# Editing a minibinder against a bacterial VOC family protein

The surface covered by this 69-residue minibinder spanned strands, loops and a helical stretch of its target, a bacterial VOC family protein. It combined exposed aromatic and hydrophobic side chains with asparagines and many positive charges.

Target sequence: MPEAKDVKVFVPTKNFQESLTYYLALGWKKHWGDEKLAELELGNTRIYLQAHYNKGWANNFMMYINVDSAQEWYEHIQKVLGQHNYKYARVKPPKEEPHAIVTYAWDPCGVLLHFAQDK

Starting binder: GYMLVDYENKDGNEMVAIFKMVGDVPVLADVMSKYNFELQVDDAKTEEELEAVLDELVEQHGDDPVELN

Computed backbone of the complex, before any changes:
């Protein structure tokens, strides 16, 4: 069968520059982009951040990100949100789930991020 | 105030519709998965705390269009 090199998902943004600064401030690295599209990397995976938005799409888009420490990610995100003006971005303290400790964060347009520490 | 409606969409997914009350008329303000909605509101212990979360959710999208699905 033919081989594939990777998979990248397209992530919506309502305000592209606001979302871009948010992901960069959290630690994503930009490989390339223009005013409508950016390829961002965290860990071994990449996403496309795009200047395209629908409320229902953003409200139902989720990422699950395995991390070593949900607590450290909570503190990191709190610091970023305290240093920048992301009016609608939110983060909650780590929560105990059956299989993970999870820090839940919402990006500036409502995309849900799970920063999950496996037990 | 707000009116919250749990419903199952045509594909069997559990959803919550958020209606903002304008007088006696419910106006659809937002729709999201029940999973996301419950995470948004799980720390709200009073009606006032719940309304504060709902106010932020509705304000975040402003007058952006929303549809039931």
């Amino acid at each position: 069968m033919p081989e594939a090199k990777d998979v990248k998902v397209f992530v919506p943004t309502k305000n592209f520059q606001e979302s871009l600064t948010y992901y960069l401030a959290l630690g994503w690295k930009k490989h390339w982009g223009d005013e409508k599209l950016a390829e961002l990397e965290l860990g071994n995976t990449r996403i496309y951040l795009q200047a395209h938005y629908n409320k229902g799409w953003a409200n139902n888009f989720m990422m699950y990100i395995n991390v070593d420490s949900a607590q450290e990610w909570y503190e990191h995100i709190q610091k970023v949100l305290g240093q920048h003006n992301y009016k609608y971005a939110r983060v909650k303290p780590p929560k105990e789930e059956p299989h993970a400790i999870v820090t839940y964060a919402w990006d500036p347009c409502g995309v849900l991020l799970h920063f999950a520490q496996d037990k | 105030g707000y009116m919250l409606v749990d419903y199952e969409n045509k594909d069997g997914n559990e959803m919550v519709a958020i209606f903002k009350m304008v007088g006696d008329v419910p106006v659809l303000a937002d729709v999201m998965s029940k999973y996301n909605f419950e995470l948004q509101v799980d720390d709200a212990k009073t009606e006032e705390e719940l309304e504060a979360v709902l106010d932020e959710l509705v304000e975040q999208h402003g007058d952006d269009p929303v549809e039931l699905n």

All structures and binding outcomes here were computed predictions, not experimental measurements.

Initially, the binder's third strand ran beside target Lys55, Asn59 and Asn60. Its first helix covered target Met62, Tyr104, Trp106 and Leu112, while its second helix met target Lys14, Lys87 and Tyr88. Each mutant was made from, and compared with, the best design so far, called the incumbent. Edits always refer to the binder.

## Mutant 1

With phenylalanine in place of Ser33 and Val66, methionine in place of Leu39 and serine in place of Val41, the modelled interaction got weaker. No reliable pose emerged. Binder Leu39, in the first helix, had rested against target Tyr104 and Trp106, but its replacement could not be blamed separately.

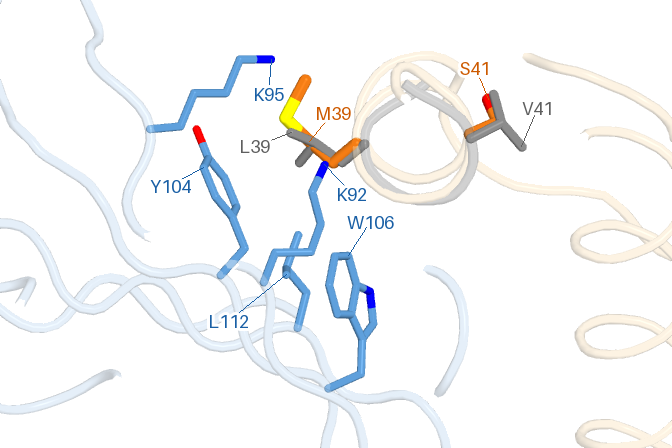
Methionine in place of Leu39 and serine in place of Val41 near target Lys92, Tyr104 and Trp106, with old side chains gray, new ones orange and target residues blue. Dashes in these pictures mark polar contacts in a single prediction; the text counts only contacts that most of the models share.

## Mutant 2

Arginine in place of Glu59 and tyrosine in place of His61, both in the second helix, left the modelled interaction about the same. The arginine gave up a salt bridge to target Lys87 but hydrogen-bonded to its backbone. The tyrosine traded hydrogen bonds with target Tyr53 and Asn59 for contacts with target Cys109 and Gly110. Gains and losses may have cancelled.

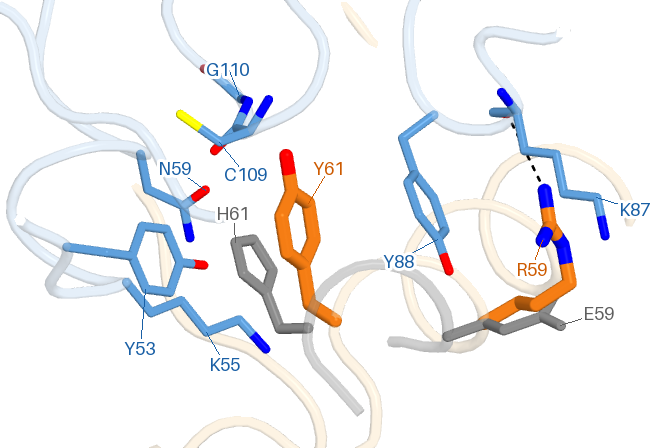
Tyrosine in place of His61 and arginine in place of Glu59, with target Tyr53, Asn59, Lys87 and Cys109.

## Mutant 3

Asparagine in place of Ser33 and tyrosine in place of Gln40 strengthened the modelled interaction. On the third strand, the asparagine hydrogen-bonded to target Asn60 and added a bond to the backbone of target Asn59. On the first helix, the tyrosine lay against target Arg90 as well as Trp106, plausibly because a ring suits both flat side chains. Neither edit was isolated, and both entered the new incumbent.

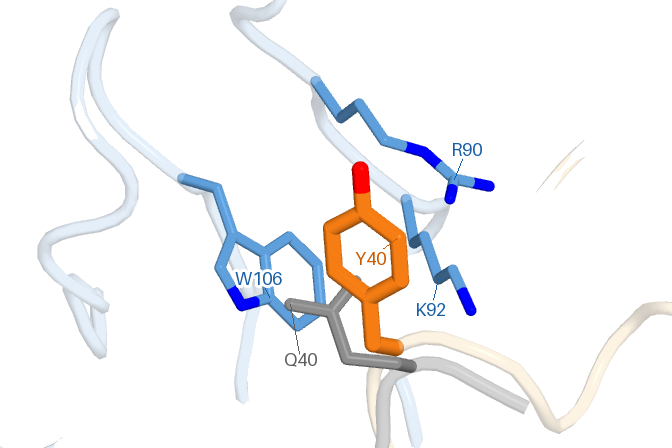
Tyrosine in place of Gln40, with target Arg90, Lys92 and Trp106.

## Mutant 4

The modelled interaction weakened with methionine in place of Asn33, phenylalanine in place of Tyr35, leucine in place of Tyr40 and tyrosine in place of His61. Binder position 33 lost its bond to target Asn59, position 35 its bond to target His114, and position 40 its contact with target Arg90. Removing polar groups probably contributed, though the edits could not be separated.

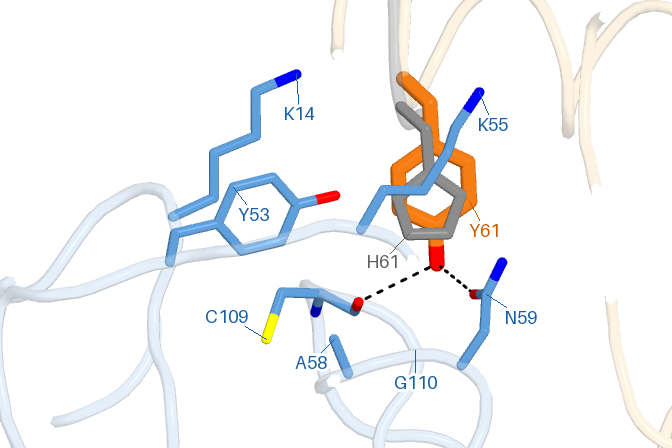
Tyrosine in place of His61, with target Tyr53, Lys55, Asn59 and Cys109.

## Mutant 5

Alanine in place of Asp30, aspartate in place of Asn36, asparagine in place of Leu39 and glutamate in place of Asp64 made the modelled interaction much weaker. The binder's placement became uncertain. Its Asn36, in the first helix, had hydrogen-bonded to target Trp106 and the backbone of target Asn59. Aspartate cannot donate a side-chain hydrogen bond, and asparagine replaces leucine's hydrophobic surface poorly, so either could have hurt.

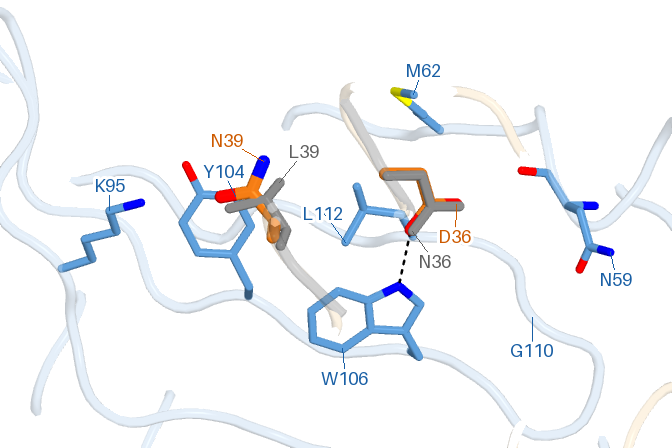
Asparagine in place of Leu39 and aspartate in place of Asn36, with target Asn59, Tyr104 and Trp106.

## Mutant 6

Aspartate in place of Asn33 and isoleucine in place of His61 gave a weaker modelled interaction. Both original side chains had hydrogen-bonded to target Asn59, and neither replacement could donate such a bond. Without a dependable pose, this explanation remained tentative.

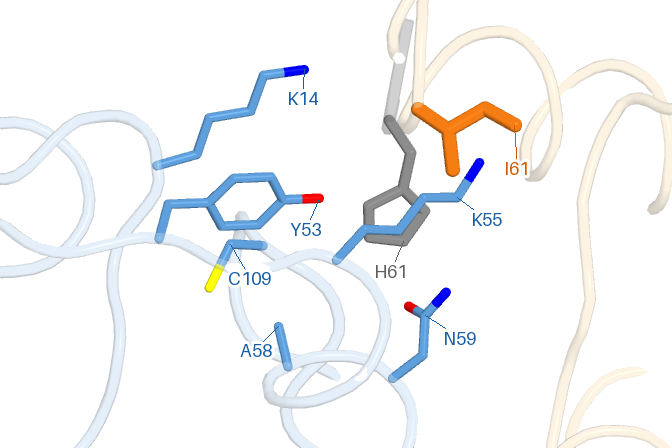
Isoleucine in place of His61, with target Tyr53, Lys55 and Asn59.

## Mutant 7

Alanine in place of Val41 made no appreciable difference to the modelled interaction. Either side chain only grazed target Lys92, suggesting that this first-helix position contributed little.

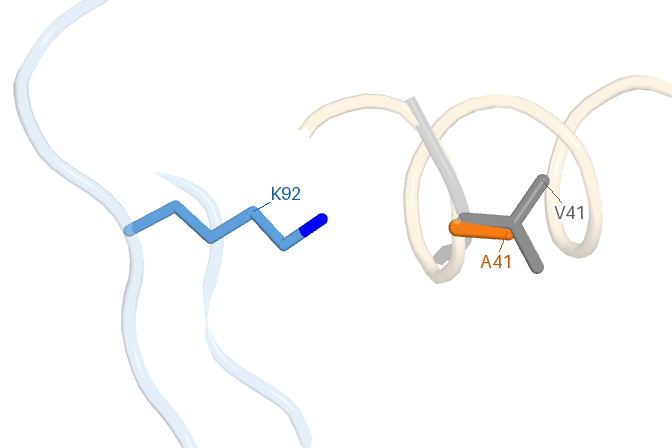
Alanine in place of Val41, with target Lys92.

## Mutant 8

With aspartate in place of Glu59, the modelled interaction held steady. The shorter acid kept the salt bridge to target Lys87 and added hydrogen bonding to target Tyr88, while binder Glu56 lost contact with that ring. The edit was not kept.

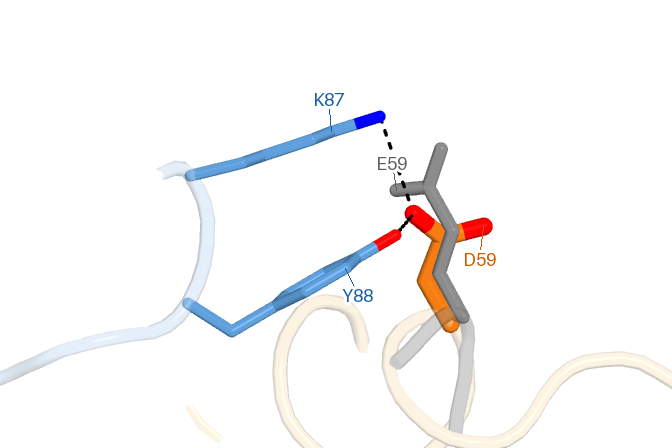
Aspartate in place of Glu59, with target Lys87 and Tyr88.

## Mutant 9

This mutant combined lysine in place of Met15, valine in place of Ala29, aspartate in place of Glu59 and leucine in place of Gln60, and the modelled interaction got stronger. The second-helix leucine gave up a hydrogen bond to the backbone of target Pro108 but stayed against target Tyr88 and Cys109, hydrophobic neighbours that may have suited it.

On the strands, the lysine only brushed target Asn60, and the valine kept a backbone bond to target Lys55. The aspartate had been neutral alone, but no single edit could be credited. All four were carried forward.

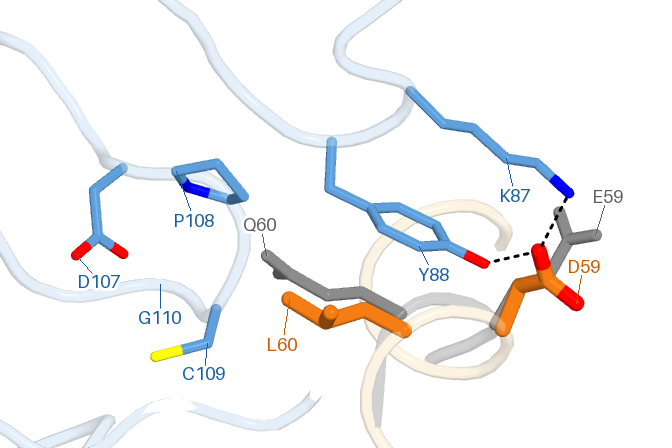
Leucine in place of Gln60 and aspartate in place of Glu59, with target Lys87, Tyr88, Pro108 and Cys109.

## Mutant 10

Tyrosine in place of Val31 and Asp59, threonine in place of Met32 and glutamate in place of Asp43 weakened the modelled interaction. Binder position 59 lost its salt bridge to target Lys87, and loop position 43 lost those to target Arg90 and Lys92. Poorer charge pairing was a possible cause, although mutant 2 had tolerated losing the bridge to Lys87.

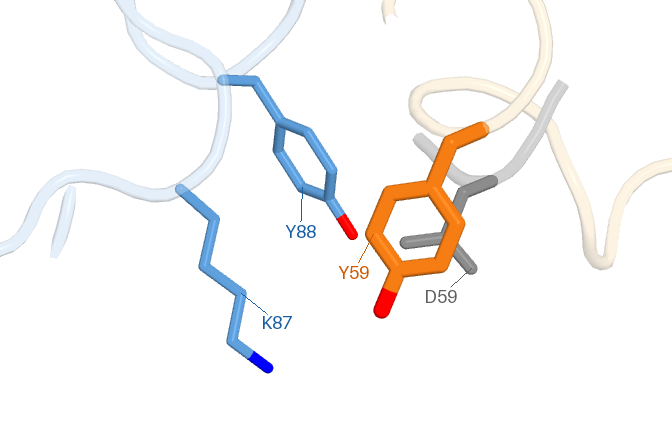
Tyrosine in place of Asp59, with target Lys87 and Tyr88.

## Mutant 11

Glutamine in place of Tyr35 produced a weaker modelled interaction. From the first helix, the tyrosine had covered target Met62 and Leu112 and hydrogen-bonded to target His114. Glutamine made no lasting contact, suggesting that a polar tip could not stand in for the ring.

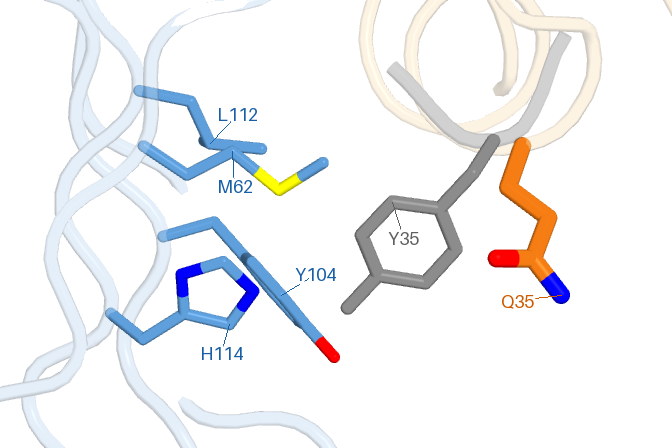
Glutamine in place of Tyr35, with target Met62, Leu112 and His114.

## Mutant 12

Given phenylalanine in place of Leu39, the modelled interaction grew weaker. The ring retained contact with target Tyr104 and Trp106 and also reached target Lys95. These contacts did not explain the decline, though leucine's shape may simply have fitted better.

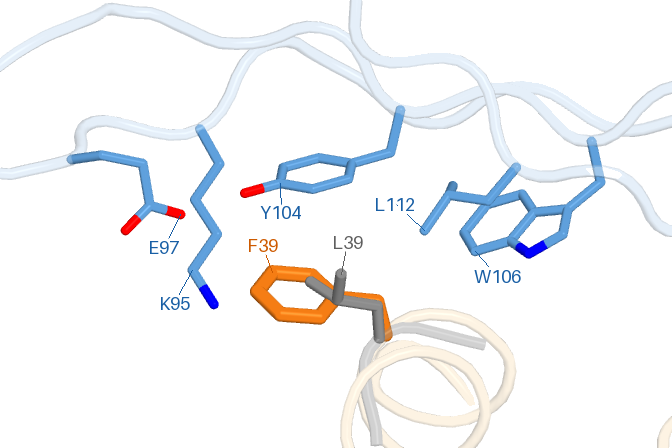
Phenylalanine in place of Leu39, with target Lys95, Tyr104 and Trp106.

## Mutant 13

Isoleucine in place of Val31 and histidine in place of Tyr40 left the modelled interaction essentially unchanged. Like the valine, the isoleucine hardly met target Asn59. The histidine stayed against target Trp106 and hydrogen-bonded to it and to target Arg90, so a smaller polar ring seemed acceptable here. The incumbent remained.

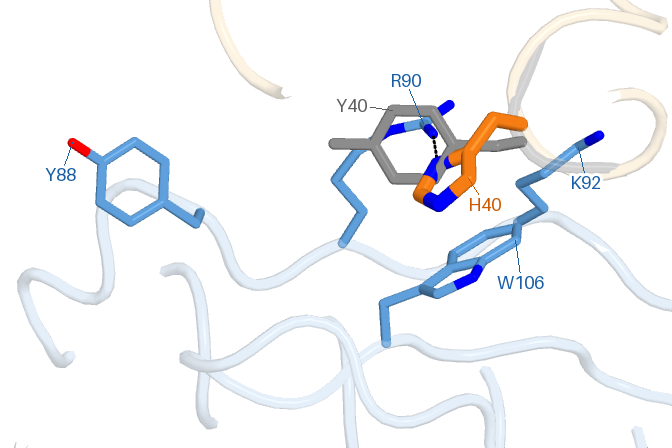
Histidine in place of Tyr40, with target Arg90 and Trp106.

## Mutant 14

The modelled interaction became far weaker with tyrosine in place of Leu39 and asparagine in place of Asp43. No trustworthy pose was found. The edits put another ring where phenylalanine had fared poorly and removed a charge that had paired with target Arg90 and Lys92. Either could have mattered.

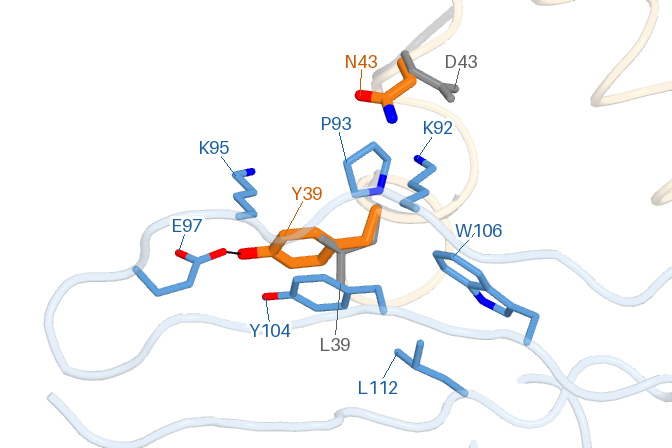
Tyrosine in place of Leu39 and asparagine in place of Asp43, with target Lys92, Tyr104 and Trp106.

## Mutant 15

Leucine in place of Tyr35 weakened the modelled interaction. Like glutamine, it failed to maintain contact with target Met62, Leu112 or His114. Hydrophobicity alone was apparently insufficient, and the site seemed to need tyrosine's reach, perhaps with its hydroxyl.

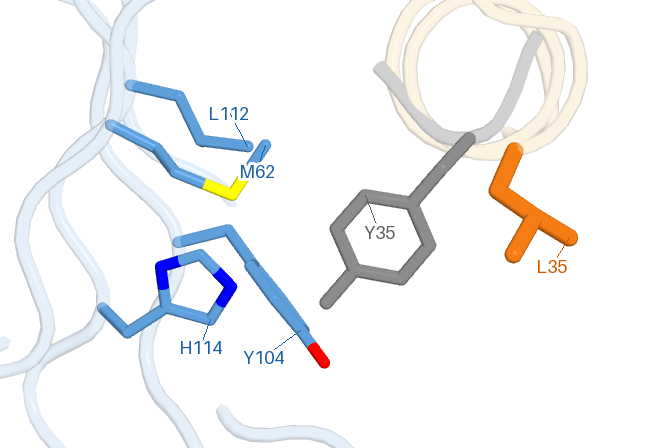
Leucine in place of Tyr35, with target Met62, Leu112 and His114.

## Mutant 16

Methionine in place of Glu56 made the modelled interaction much stronger. This second-helix glutamate had only skirted target Lys87, Tyr88 and Arg90, whereas methionine settled against the Tyr88 ring. A flexible hydrophobic side chain probably served better than an acid lacking a steady partner. Binder Asn33 also regained its bond to the backbone of target Asn59, although some contacts elsewhere faded. This mutant became the incumbent.

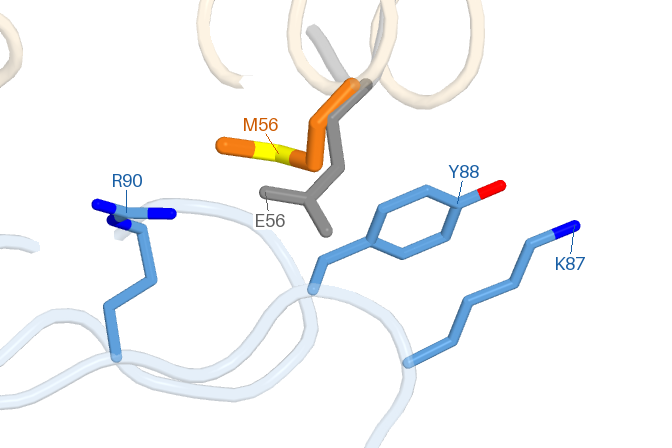
Methionine in place of Glu56, with target Lys87, Tyr88 and Arg90.

## Mutant 17

With methionine in place of Tyr35, valine in place of Leu39, asparagine in place of Asp43 and alanine in place of Leu60, the modelled interaction weakened sharply. The pose could not be trusted. Smaller side chains may have left gaps over target Met62, Trp106 and Tyr88, affecting both binder helices at once.

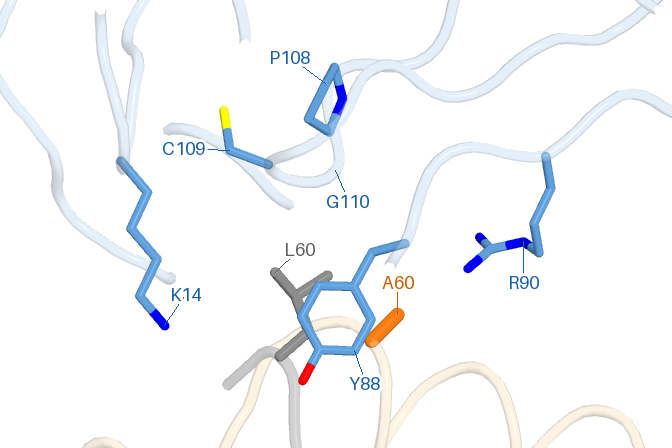
Alanine in place of Leu60, with target Lys14, Tyr88 and Cys109.

## Mutant 18

Phenylalanine in place of Leu39 and Asp43, isoleucine in place of Asp59 and threonine in place of His61 yielded a far weaker modelled interaction. Again the placement was unresolved. The position 39 edit had already been unfavorable alone, and removing acids beside target Lys87 and Lys92 may have compounded it.

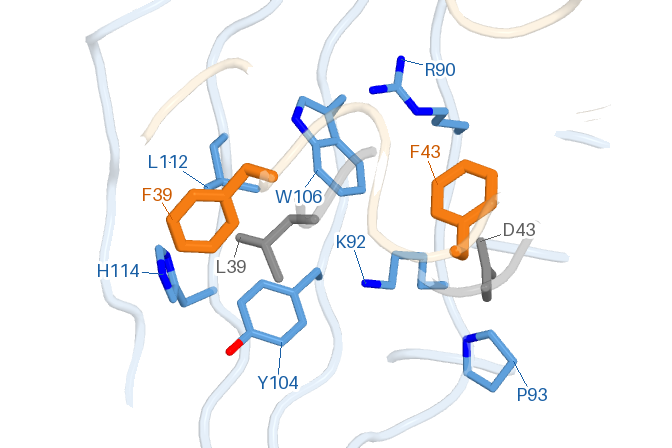
Phenylalanine in place of Leu39 and Asp43, with target Arg90, Lys92, Tyr104 and Trp106.

## The resulting design

Mutant 16 was the best overall, with a confidently predicted interface and a modelled interaction much stronger than at the start. It carried Lys15, Val29, Asn33, Tyr40, Met56, Asp59 and Leu60 as its edits.

Final binder: GYMLVDYENKDGNEKVAIFKMVGDVPVLVDVMNKYNFELYVDDAKTEEELEAVLDMLVDLHGDDPVELN

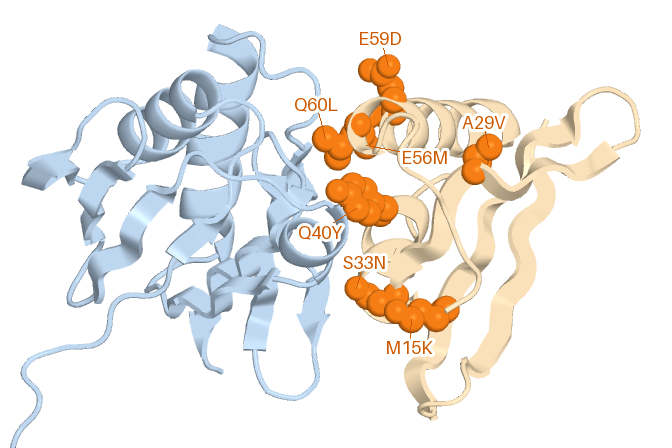
The final complex, with the target pale blue, the binder pale orange and side chains that differ from the start shown as orange spheres.

## What this target wants from a binder

On the binder's first helix, the predictions favored Tyr35 over target Met62, Leu112 and His114, and Leu39 against target Tyr104 and Trp106. They also supported a ring, tyrosine or histidine, at binder position 40 beside target Arg90 and Trp106.

On the second helix, they favored hydrophobic cover for target Tyr88, most clearly from binder Met56 and possibly from Leu60.

Polar contacts completed the modelled interface. Binder Asn33, Asn36 and His61 hydrogen-bonded around target Asn59. Binder Asp30 paired with target Lys55, Asp42 with target Lys92 and Lys95, and Asp59 with target Lys87, though their individual contributions were not established.

The predictions argued against glutamine or leucine at binder position 35, a large ring at position 39, and stripping several polar contacts together. Additional contacts did not by themselves guarantee stronger predicted binding.